Picture a surface made of packed helices. Part of it is greasy: a tryptophan, a methionine and a run of alanines that would rather be covered than wet. Around that patch stand charged side chains, arginines on one side and aspartates on another. A binder that settles here has to bury the grease and answer each charge with its opposite, all at once.

The surface belongs to a hemerythrin domain-containing protein from unclassified Sphingobium, and the binder is a nanobody, a single antibody domain that reaches out with three loops, CDR1, CDR2 and CDR3. Everything said here about structure and binding is computed, read from a structure prediction model's scoring of the interface, and nothing was measured. Residues are numbered straight along each chain as shown, not by an antibody scheme.

The target: MDLDLLHTQHAEITVTARQLADAIAQPAQPAGIGQLRWRLARIVMTHLALEDRIVYPALQRSPDPEQRAQAALLQRQMGGLAQQFADYTAGWSDDRITREWPLFCAQTRVILEVLDARIALEDRFFTPILPELQRLMRG

The starting nanobody, our first parent: QVQLQESGGGLVQAGGSLRLSCKASGIIFSLAFTTWYRQAPGKERELVALIDEDGITFTVDSVKGRFTISRDNVQNTVYLEMNNLKPEDTAVYYCNAYREELDEEYWGQGTQVTVSS

The predicted pose of the binder on its target:
């Protein structure tokens, strides 16, 4: 697994989340809302799975005890986020989105806020240690 | 015409194992985002596991370590291997495939899994 993939996924999540945020700010459901929501859920859940399997285990091999402690905290919190996205994905069919547009918008805003906070936290943690993280993931 | 056909369900005692299969015709699974869902009577449908076009997998916490999703590109089939089954795993299991480039979602008819105590 390559650190460039992790960066690409963070960027892709951010762009897709912004597109969805713009779409749910409209008074009526725009075309393609289900596809956009599906894309976000897919890239988030596979990204979190990749972090759980590769990134956080690599950080647990860090010689720095503060890096290990922070990684353990973030990995523990990640399970709740992954479950929220799984529930969100399972609960929102295209038909339900159309029937319950205001509720969909409200629940989507919550998910996007949680996601934004998580990505910001990860970027702050990973950015200062990127060269070491890349070595740990390769080894 | 796209068809997804689930198989491999059945009745099993707690602690047992089953392997579900989802065979596709009319689509190629290596070009699709594939998900297993389940729905127990009187409950909402829940996501169980997924595999993306690149083969990256996700499994929900309630079945993590017990269920494994995989794909065979030669047979054009997605699997859900279920181990250490529990009565709460009792549900109809559905295969879902999504083709993002076409914006098309497909569902199988479902296969029943019943886990007796």

In the parent's modelled pose, Phe58 and Leu47 of the binder cover the target's Met45 and nearby alanines, Phe33 and Tyr98 lie against its Trp38, and Glu53 and Glu100 pair with its arginines. Each mutant below changes the current parent, and replaces it only if it is predicted to bind better.

Start in CDR1 with Phe33→Ile. The parent's Phe33 packs against the target's Trp38 and Arg42. Would this mutation be predicted to tighten or loosen the grip on the target? Loosen it, and by a lot. The model no longer finds a pose it trusts, so there are no new contacts to read. Ile is greasy too, but it has no flat ring to lay against Trp38, which may be part of the loss. The parent stays.

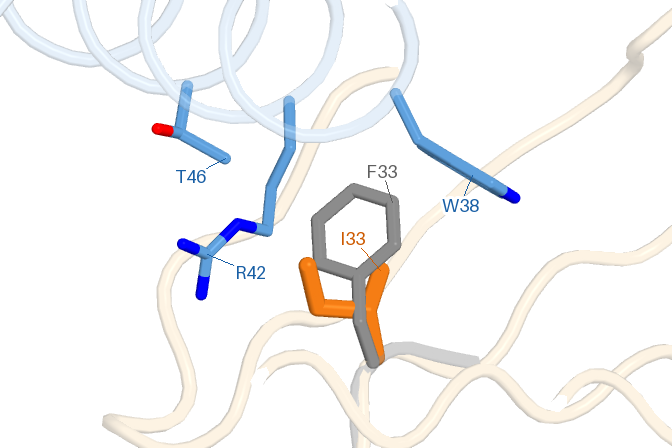
Phe33→Ile, old side chain gray and new one orange, laid onto the parent's pose beside target residues Trp38, Arg42 and Thr46 in blue. In every panel, a dashed line is a polar contact in that particular model; a bond that most other predictions lack is treated as absent in the text.

Now Phe29→Leu, also in CDR1. Phe29 has no lasting contact with the target. If we swap in the Leu29 variant, is the binder predicted to hold onto the target any differently? Yes, it loses hold, badly, and the predicted pose becomes unreliable. No contact explains this. Perhaps the larger aromatic side chain helps CDR1 keep its shape from within the nanobody. The parent is unchanged.

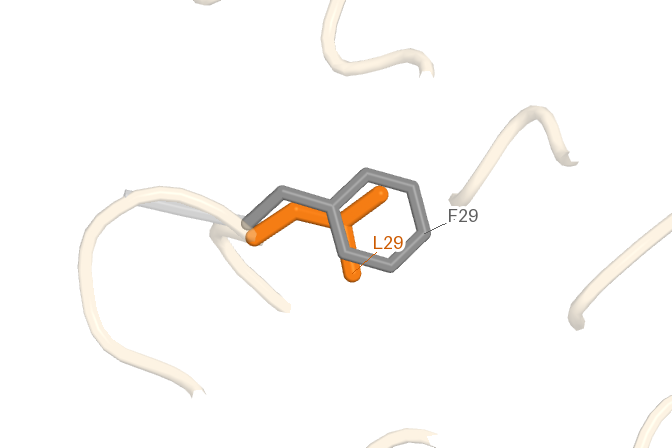
Phe29→Leu laid onto the parent's pose, with no target residue close enough to be drawn.

Next, a triple mutant: Phe33→Ile/Thr57→Ser/Tyr98→His. Phe33 touches the target's Trp38 and Arg42, Thr57 in CDR2 only grazes Ala49 and Arg53, and Tyr98 in CDR3 packs on Trp38. If these were made together, would you expect a stronger or weaker binder? Weaker, the model says. The nanobody shifts to a different pose, where Ile33 packs on the target's Ala106 and Gln107, His98 packs on and hydrogen-bonds to Gln107, and Ser57 touches nothing steadily. Two aromatic partners for Trp38 have gone, which may favor the move, but the three mutations can't be told apart. We keep the parent.

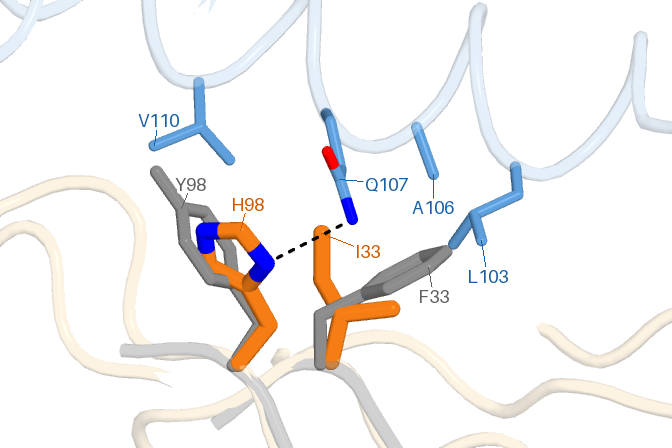
Phe33→Ile/Tyr98→His in the mutant's pose, with the old binder laid onto it, near target residues Leu103, Ala106, Gln107 and Val110.

Asp103 sits in CDR3 and packs on the target's Gln35. Consider Asp103→Asn, nearly the same size but without the charge. Could you give me your verdict on its predicted effect: a help, a hindrance, or neither? A hindrance, and a large one. The model can't place the mutant with any confidence. Since size hardly changes, the missing negative charge is the likeliest reason. The parent holds its place.

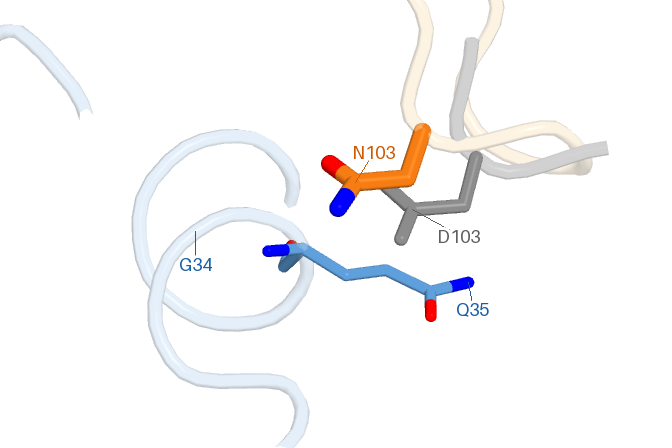
Asp103→Asn beside target residues Gly34 and Gln35.

Back in CDR1, take Thr34→Met. Thr34 makes no steady contact with the target. Is this mutation predicted to tighten or loosen the grip? Loosen it, severely, with no dependable pose left. The contacts give no reason. Met is longer and greasier than Thr, so it might disturb the packing inside the nanobody. The parent remains as it was.

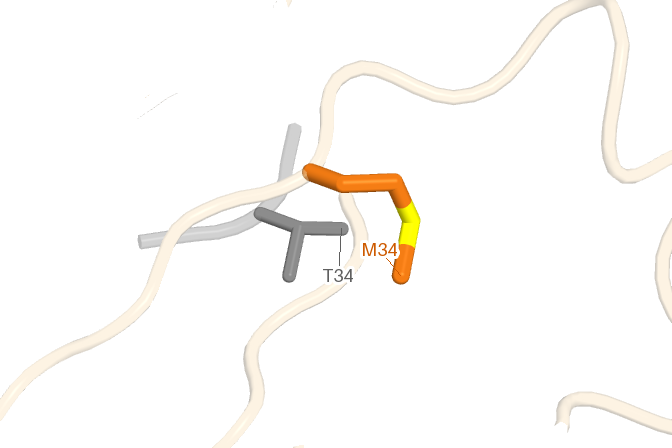
Thr34→Met in the starting background, with no target residue close enough to be drawn.

In CDR2, Asp52 packs on the target's Thr46. If we swap in the Asp52→Phe variant, should the binder hold onto the target any differently? Yes, it is predicted to lose hold by a wide margin, and its placement turns uncertain. A small acid has become a bulky, uncharged ring, which may simply not fit beside Thr46. The parent carries on.

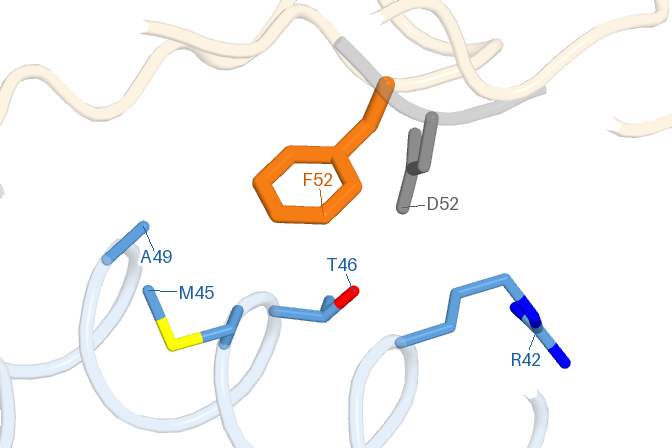
Asp52→Phe beside target residues Arg42, Met45, Thr46 and Ala49.

What about the same position with a ring that also carries a hydroxyl, Asp52→Tyr? The old residue is again Asp52, packed on Thr46. Would you expect a stronger or weaker binder? Much weaker, in the model's view, and again without a pose to rely on. The hydroxyl doesn't rescue the ring, which fits the idea that bulk, lost charge or both are the trouble. The parent still stands.

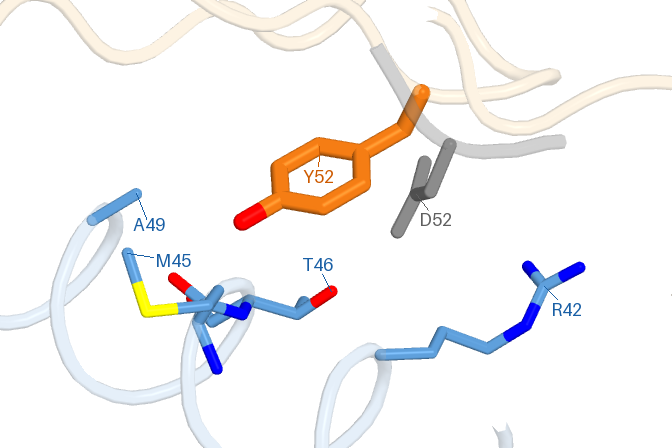
Asp52→Tyr beside target residues Arg42, Met45, Thr46 and Ala49.

Here is a mutant with three changes away from the contact surface: Ala32→Val in CDR1, with Leu102→Glu/Glu104→Arg in CDR3. None of the three old residues touches the target steadily. What is your verdict on their predicted effect: a help, a hindrance, or neither? A help. Yet Val32, Glu102 and Arg104 make no steady contacts either, so the interface doesn't say why. The gain may come from how the loops are held, and it can't be assigned to any one mutation. This mutant becomes the new parent, and all three changes are carried forward.

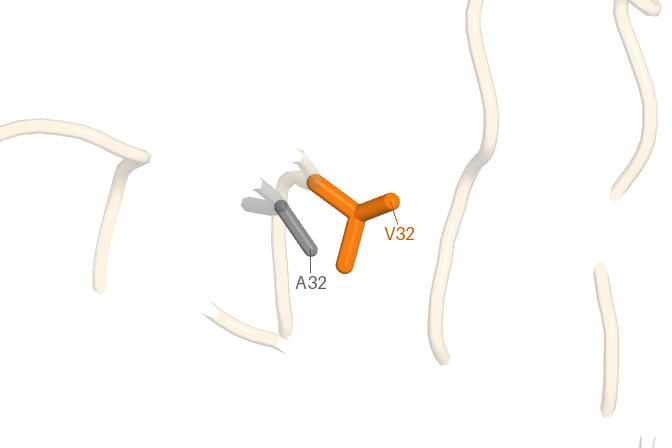
Ala32→Val, one of the three mutations, with no target residue close enough to be drawn.

In CDR2 of the new parent, Phe58 packs on the target's Met45, Ala49 and Ala82. Is Phe58→Ile predicted to tighten or loosen the grip? Loosen it, heavily, and the model loses its sense of where the binder sits. Ile is still greasy but smaller than Phe, so it probably covers less of this patch. The parent is kept.

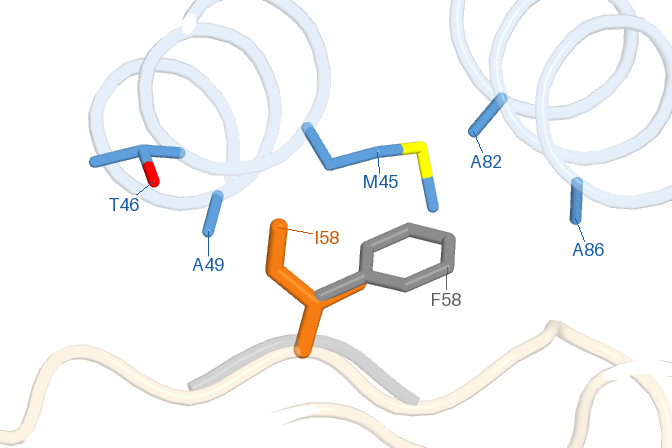
Phe58→Ile beside target residues Met45, Thr46, Ala49, Ala82 and Ala86.

Thr34→Met comes round again, now in the new parent, where Thr34 still has no steady contact with the target. If we swap it in, is the binder predicted to hold on any differently? Not really; it's about the same as before. Met34 touches nothing steadily, though Leu47 no longer packs on Met45, nor Asp52 on Thr46. The mutation that was so costly in the first parent is tolerated here, perhaps because the background has changed. With no gain, the parent stays.

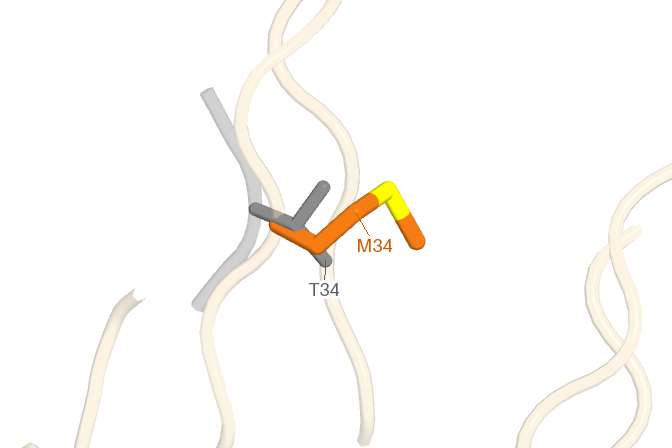
Thr34→Met in the newer background, with no target residue close enough to be drawn.

Now Phe33→Tyr/Tyr98→Ser/Asp103→Glu. In this parent Phe33 packs on Trp38 and Arg42, and Tyr98 on Trp38. Asp103 packs on Gly34 and Gln35, and its side chain hydrogen-bonds to the backbone of Gln35. Would the model call the result a stronger or weaker binder? Far weaker, with no trustworthy pose. Ser98 has no ring to set against Trp38, which is a likely contributor, but the three mutations came together and the blame can't be divided. The parent goes on unchanged.

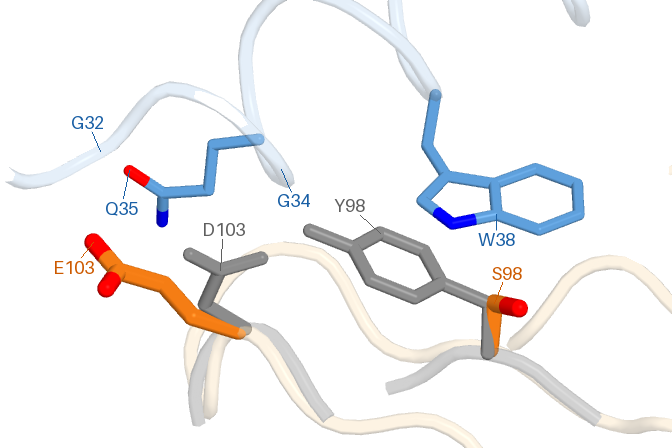
Tyr98→Ser/Asp103→Glu laid onto the parent's pose, near target residues Gly32, Gly34, Gln35 and Trp38.

Try Glu53→Gly/Thr57→Glu/Tyr98→Arg. Glu53 forms a salt bridge with the target's Arg42, Thr57 just brushes Ala49, and Tyr98 packs on Trp38. What would you predict: a help, a hindrance, or neither? A large hindrance, even though Arg98 finds plenty to do. It packs on Trp38, forms a salt bridge with Asp94 and hydrogen-bonds to the backbone of Gly34, but it also sits near the like-charged Arg37. Gly53, meanwhile, touches nothing, and Glu57 only brushes Ala49. The lost pairing with Arg42 may weigh heavily, though the contacts don't settle it. The parent survives.

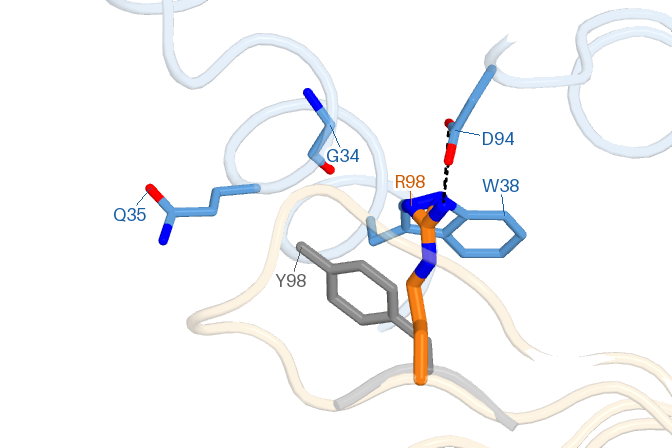
Tyr98→Arg beside target residues Gly34, Gln35, Trp38 and Asp94.

Phe33→Ile also gets a second look, this time alone in the newer parent, where Phe33 still packs on Trp38 and Arg42. Is it predicted to tighten or loosen the grip? Loosen it, by as wide a margin as a large loss implies, and once more without a settled pose. The improved background doesn't rescue Ile. It branches right beside the backbone, a shape that may suit this spot poorly. The parent is retained.

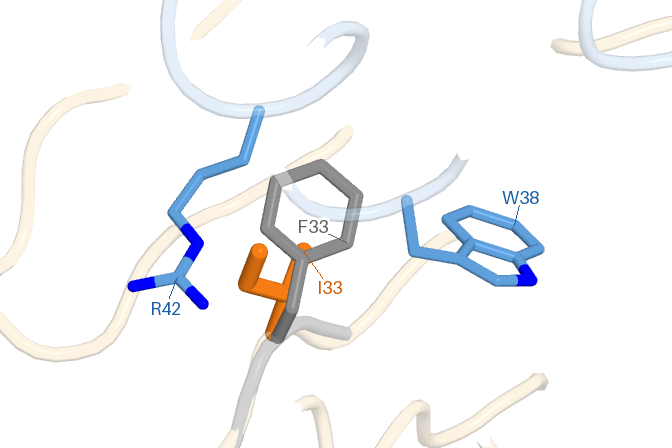
Phe33→Ile in the newer background, laid onto the parent's pose beside target residues Trp38 and Arg42.

Three CDR3 positions change in Asn96→Met/Glu100→Tyr/Asp103→Asn. Asn96 only skims Trp38. Glu100 forms salt bridges with Arg39 and Arg42, packs on Gln35 and bonds to it through its own backbone. Asp103 packs on Gly34 and Gln35 and hydrogen-bonds to the backbone of Gln35. If we swap this variant in, is the binder predicted to hold on any differently? Yes, it loses hold dramatically, and no clear pose survives. Two negative charges vanish near the target's arginines, a plausible cause, though no single mutation can be blamed. We return to the parent.

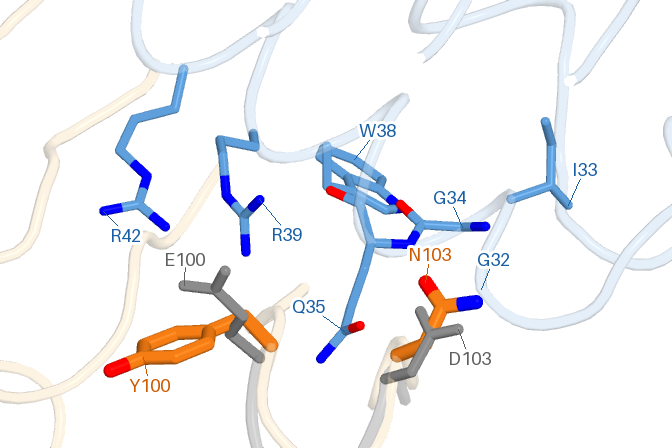
Glu100→Tyr/Asp103→Asn laid onto the parent's pose, near target residues Gly32, Ile33, Gly34, Gln35, Trp38, Arg39 and Arg42.

Position 33 once more, with Phe33→Leu. The old ring packs on Trp38 and Arg42. Would you expect a stronger or weaker binder? Stronger, by prediction. Leu33 keeps both contacts, while Glu100 no longer packs on Gln35. Unlike Ile, Leu branches one carbon further from the backbone, which may let it reach the same neighbors comfortably. This mutant becomes the parent, and Leu33 is carried forward.

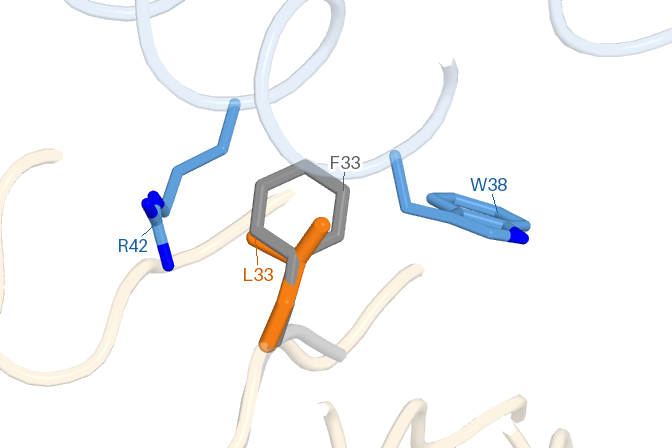
Phe33→Leu beside target residues Trp38 and Arg42.

In CDR3, Arg99 has no steady contact with the target. Consider Arg99→Ser. What is your verdict on its predicted effect: a help, a hindrance, or neither? A help. Ser99 doesn't touch the target steadily either, but Glu105 now packs on Asp94 and its side chain hydrogen-bonds to that residue's backbone. Perhaps the smaller, uncharged Ser lets CDR3 settle better. This mutant is the new parent, with Ser99 kept.

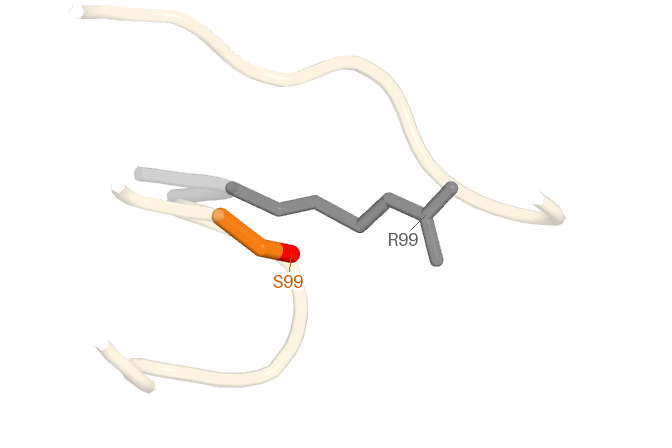
Arg99→Ser, with no target residue close enough to be drawn.

Now look at Tyr98→Asn/Asp103→Val/Glu105→Leu. Tyr98 packs on Trp38 and hydrogen-bonds to the backbone of Gln35. Asp103 bonds to that same backbone and packs on Gly34 and Gln35. Glu105 packs on Trp38, Ser93 and Asp94 and bonds to the backbone of Asp94, even though its charge lies close to Asp94's own. Is the trio predicted to tighten or loosen the grip? Loosen it, drastically, leaving no pose to believe in. Val and Leu have no polar group to replace the lost hydrogen bonds, a likely part of the cost, but the shares can't be separated. The parent stands.

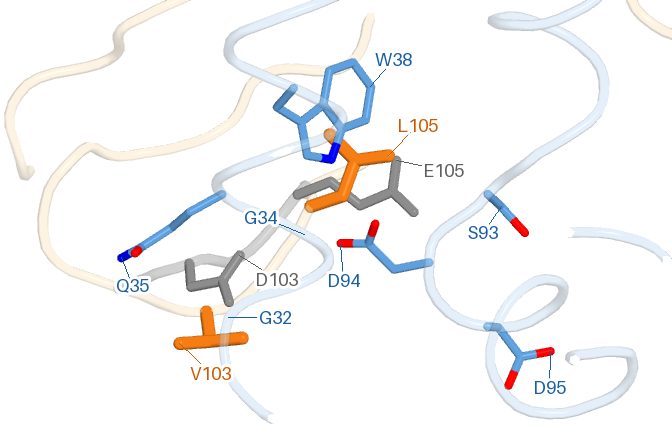
Asp103→Val/Glu105→Leu laid onto the parent's pose, near target residues Gly32, Gly34, Gln35, Trp38, Ser93, Asp94 and Asp95.

Consider Asp103→Pro by itself. Asp103 packs on Gly34 and Gln35, and its side chain hydrogen-bonds to the backbone of Gln35. If we swap in Pro, is the binder predicted to hold onto the target any differently? Yes, it loses hold, again by a large margin and with no reliable placement. Pro has neither the charge nor a side chain able to make that hydrogen bond, and its rigid ring may also disturb the loop. The parent is not replaced.

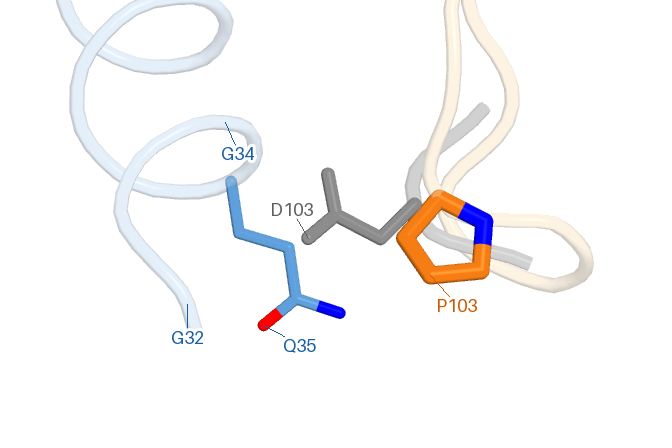
Asp103→Pro laid onto the parent's pose beside target residues Gly32, Gly34 and Gln35.

The best design overall is therefore the Arg99→Ser mutant, which also carries Ala32→Val, Phe33→Leu, Leu102→Glu and Glu104→Arg. It is predicted to bind far better than the starting nanobody, in a pose the model trusts.

The final nanobody: QVQLQESGGGLVQAGGSLRLSCKASGIIFSLVLTTWYRQAPGKERELVALIDEDGITFTVDSVKGRFTISRDNVQNTVYLEMNNLKPEDTAVYYCNAYSEEEDREYWGQGTQVTVSS

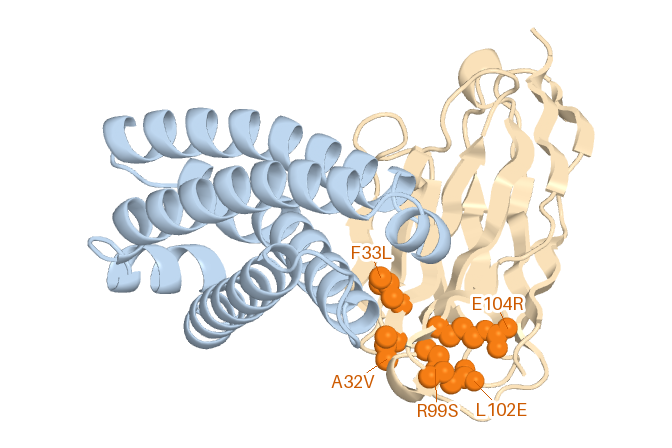
The whole final complex, target pale blue and binder pale orange, with the side chains that differ from the start as orange spheres.

So what does this target want from a binder? The predictions favor a greasy center. At 58, keep Phe over Met45, Ala49 and Ala82, since the smaller Ile is predicted to cost a great deal. At 33, facing Trp38 and Arg42, Leu does best, Phe is workable and Ile fails in both backgrounds; Tyr was tried only alongside other changes. At 98, Tyr pairs well with Trp38. His, Ser, Arg and Asn all accompanied losses there, but never alone, so that lesson is softer.

Around the center, the predictions favor acids. Asp103 looks hard to replace: Asn and Pro each fail alone, and Glu and Val fail in company. Its side chain needs to be small, charged and able to hydrogen-bond to the backbone of Gln35. Keep Asp52 as well, and avoid large rings there; in the final model it forms a salt bridge with Arg42. Glu100, which pairs with Arg39, and Glu105, which bonds to the backbone of Asp94, also look worth keeping, though they were changed only in groups.

Last, don't ignore residues that touch nothing. Phe29 seems to matter, Thr34→Met ranges from ruinous to harmless depending on the background, and every mutation carried forward except Phe33→Leu lies at a position with no steady contact. When such a change is predicted to help or hurt, the contacts alone may not tell you why.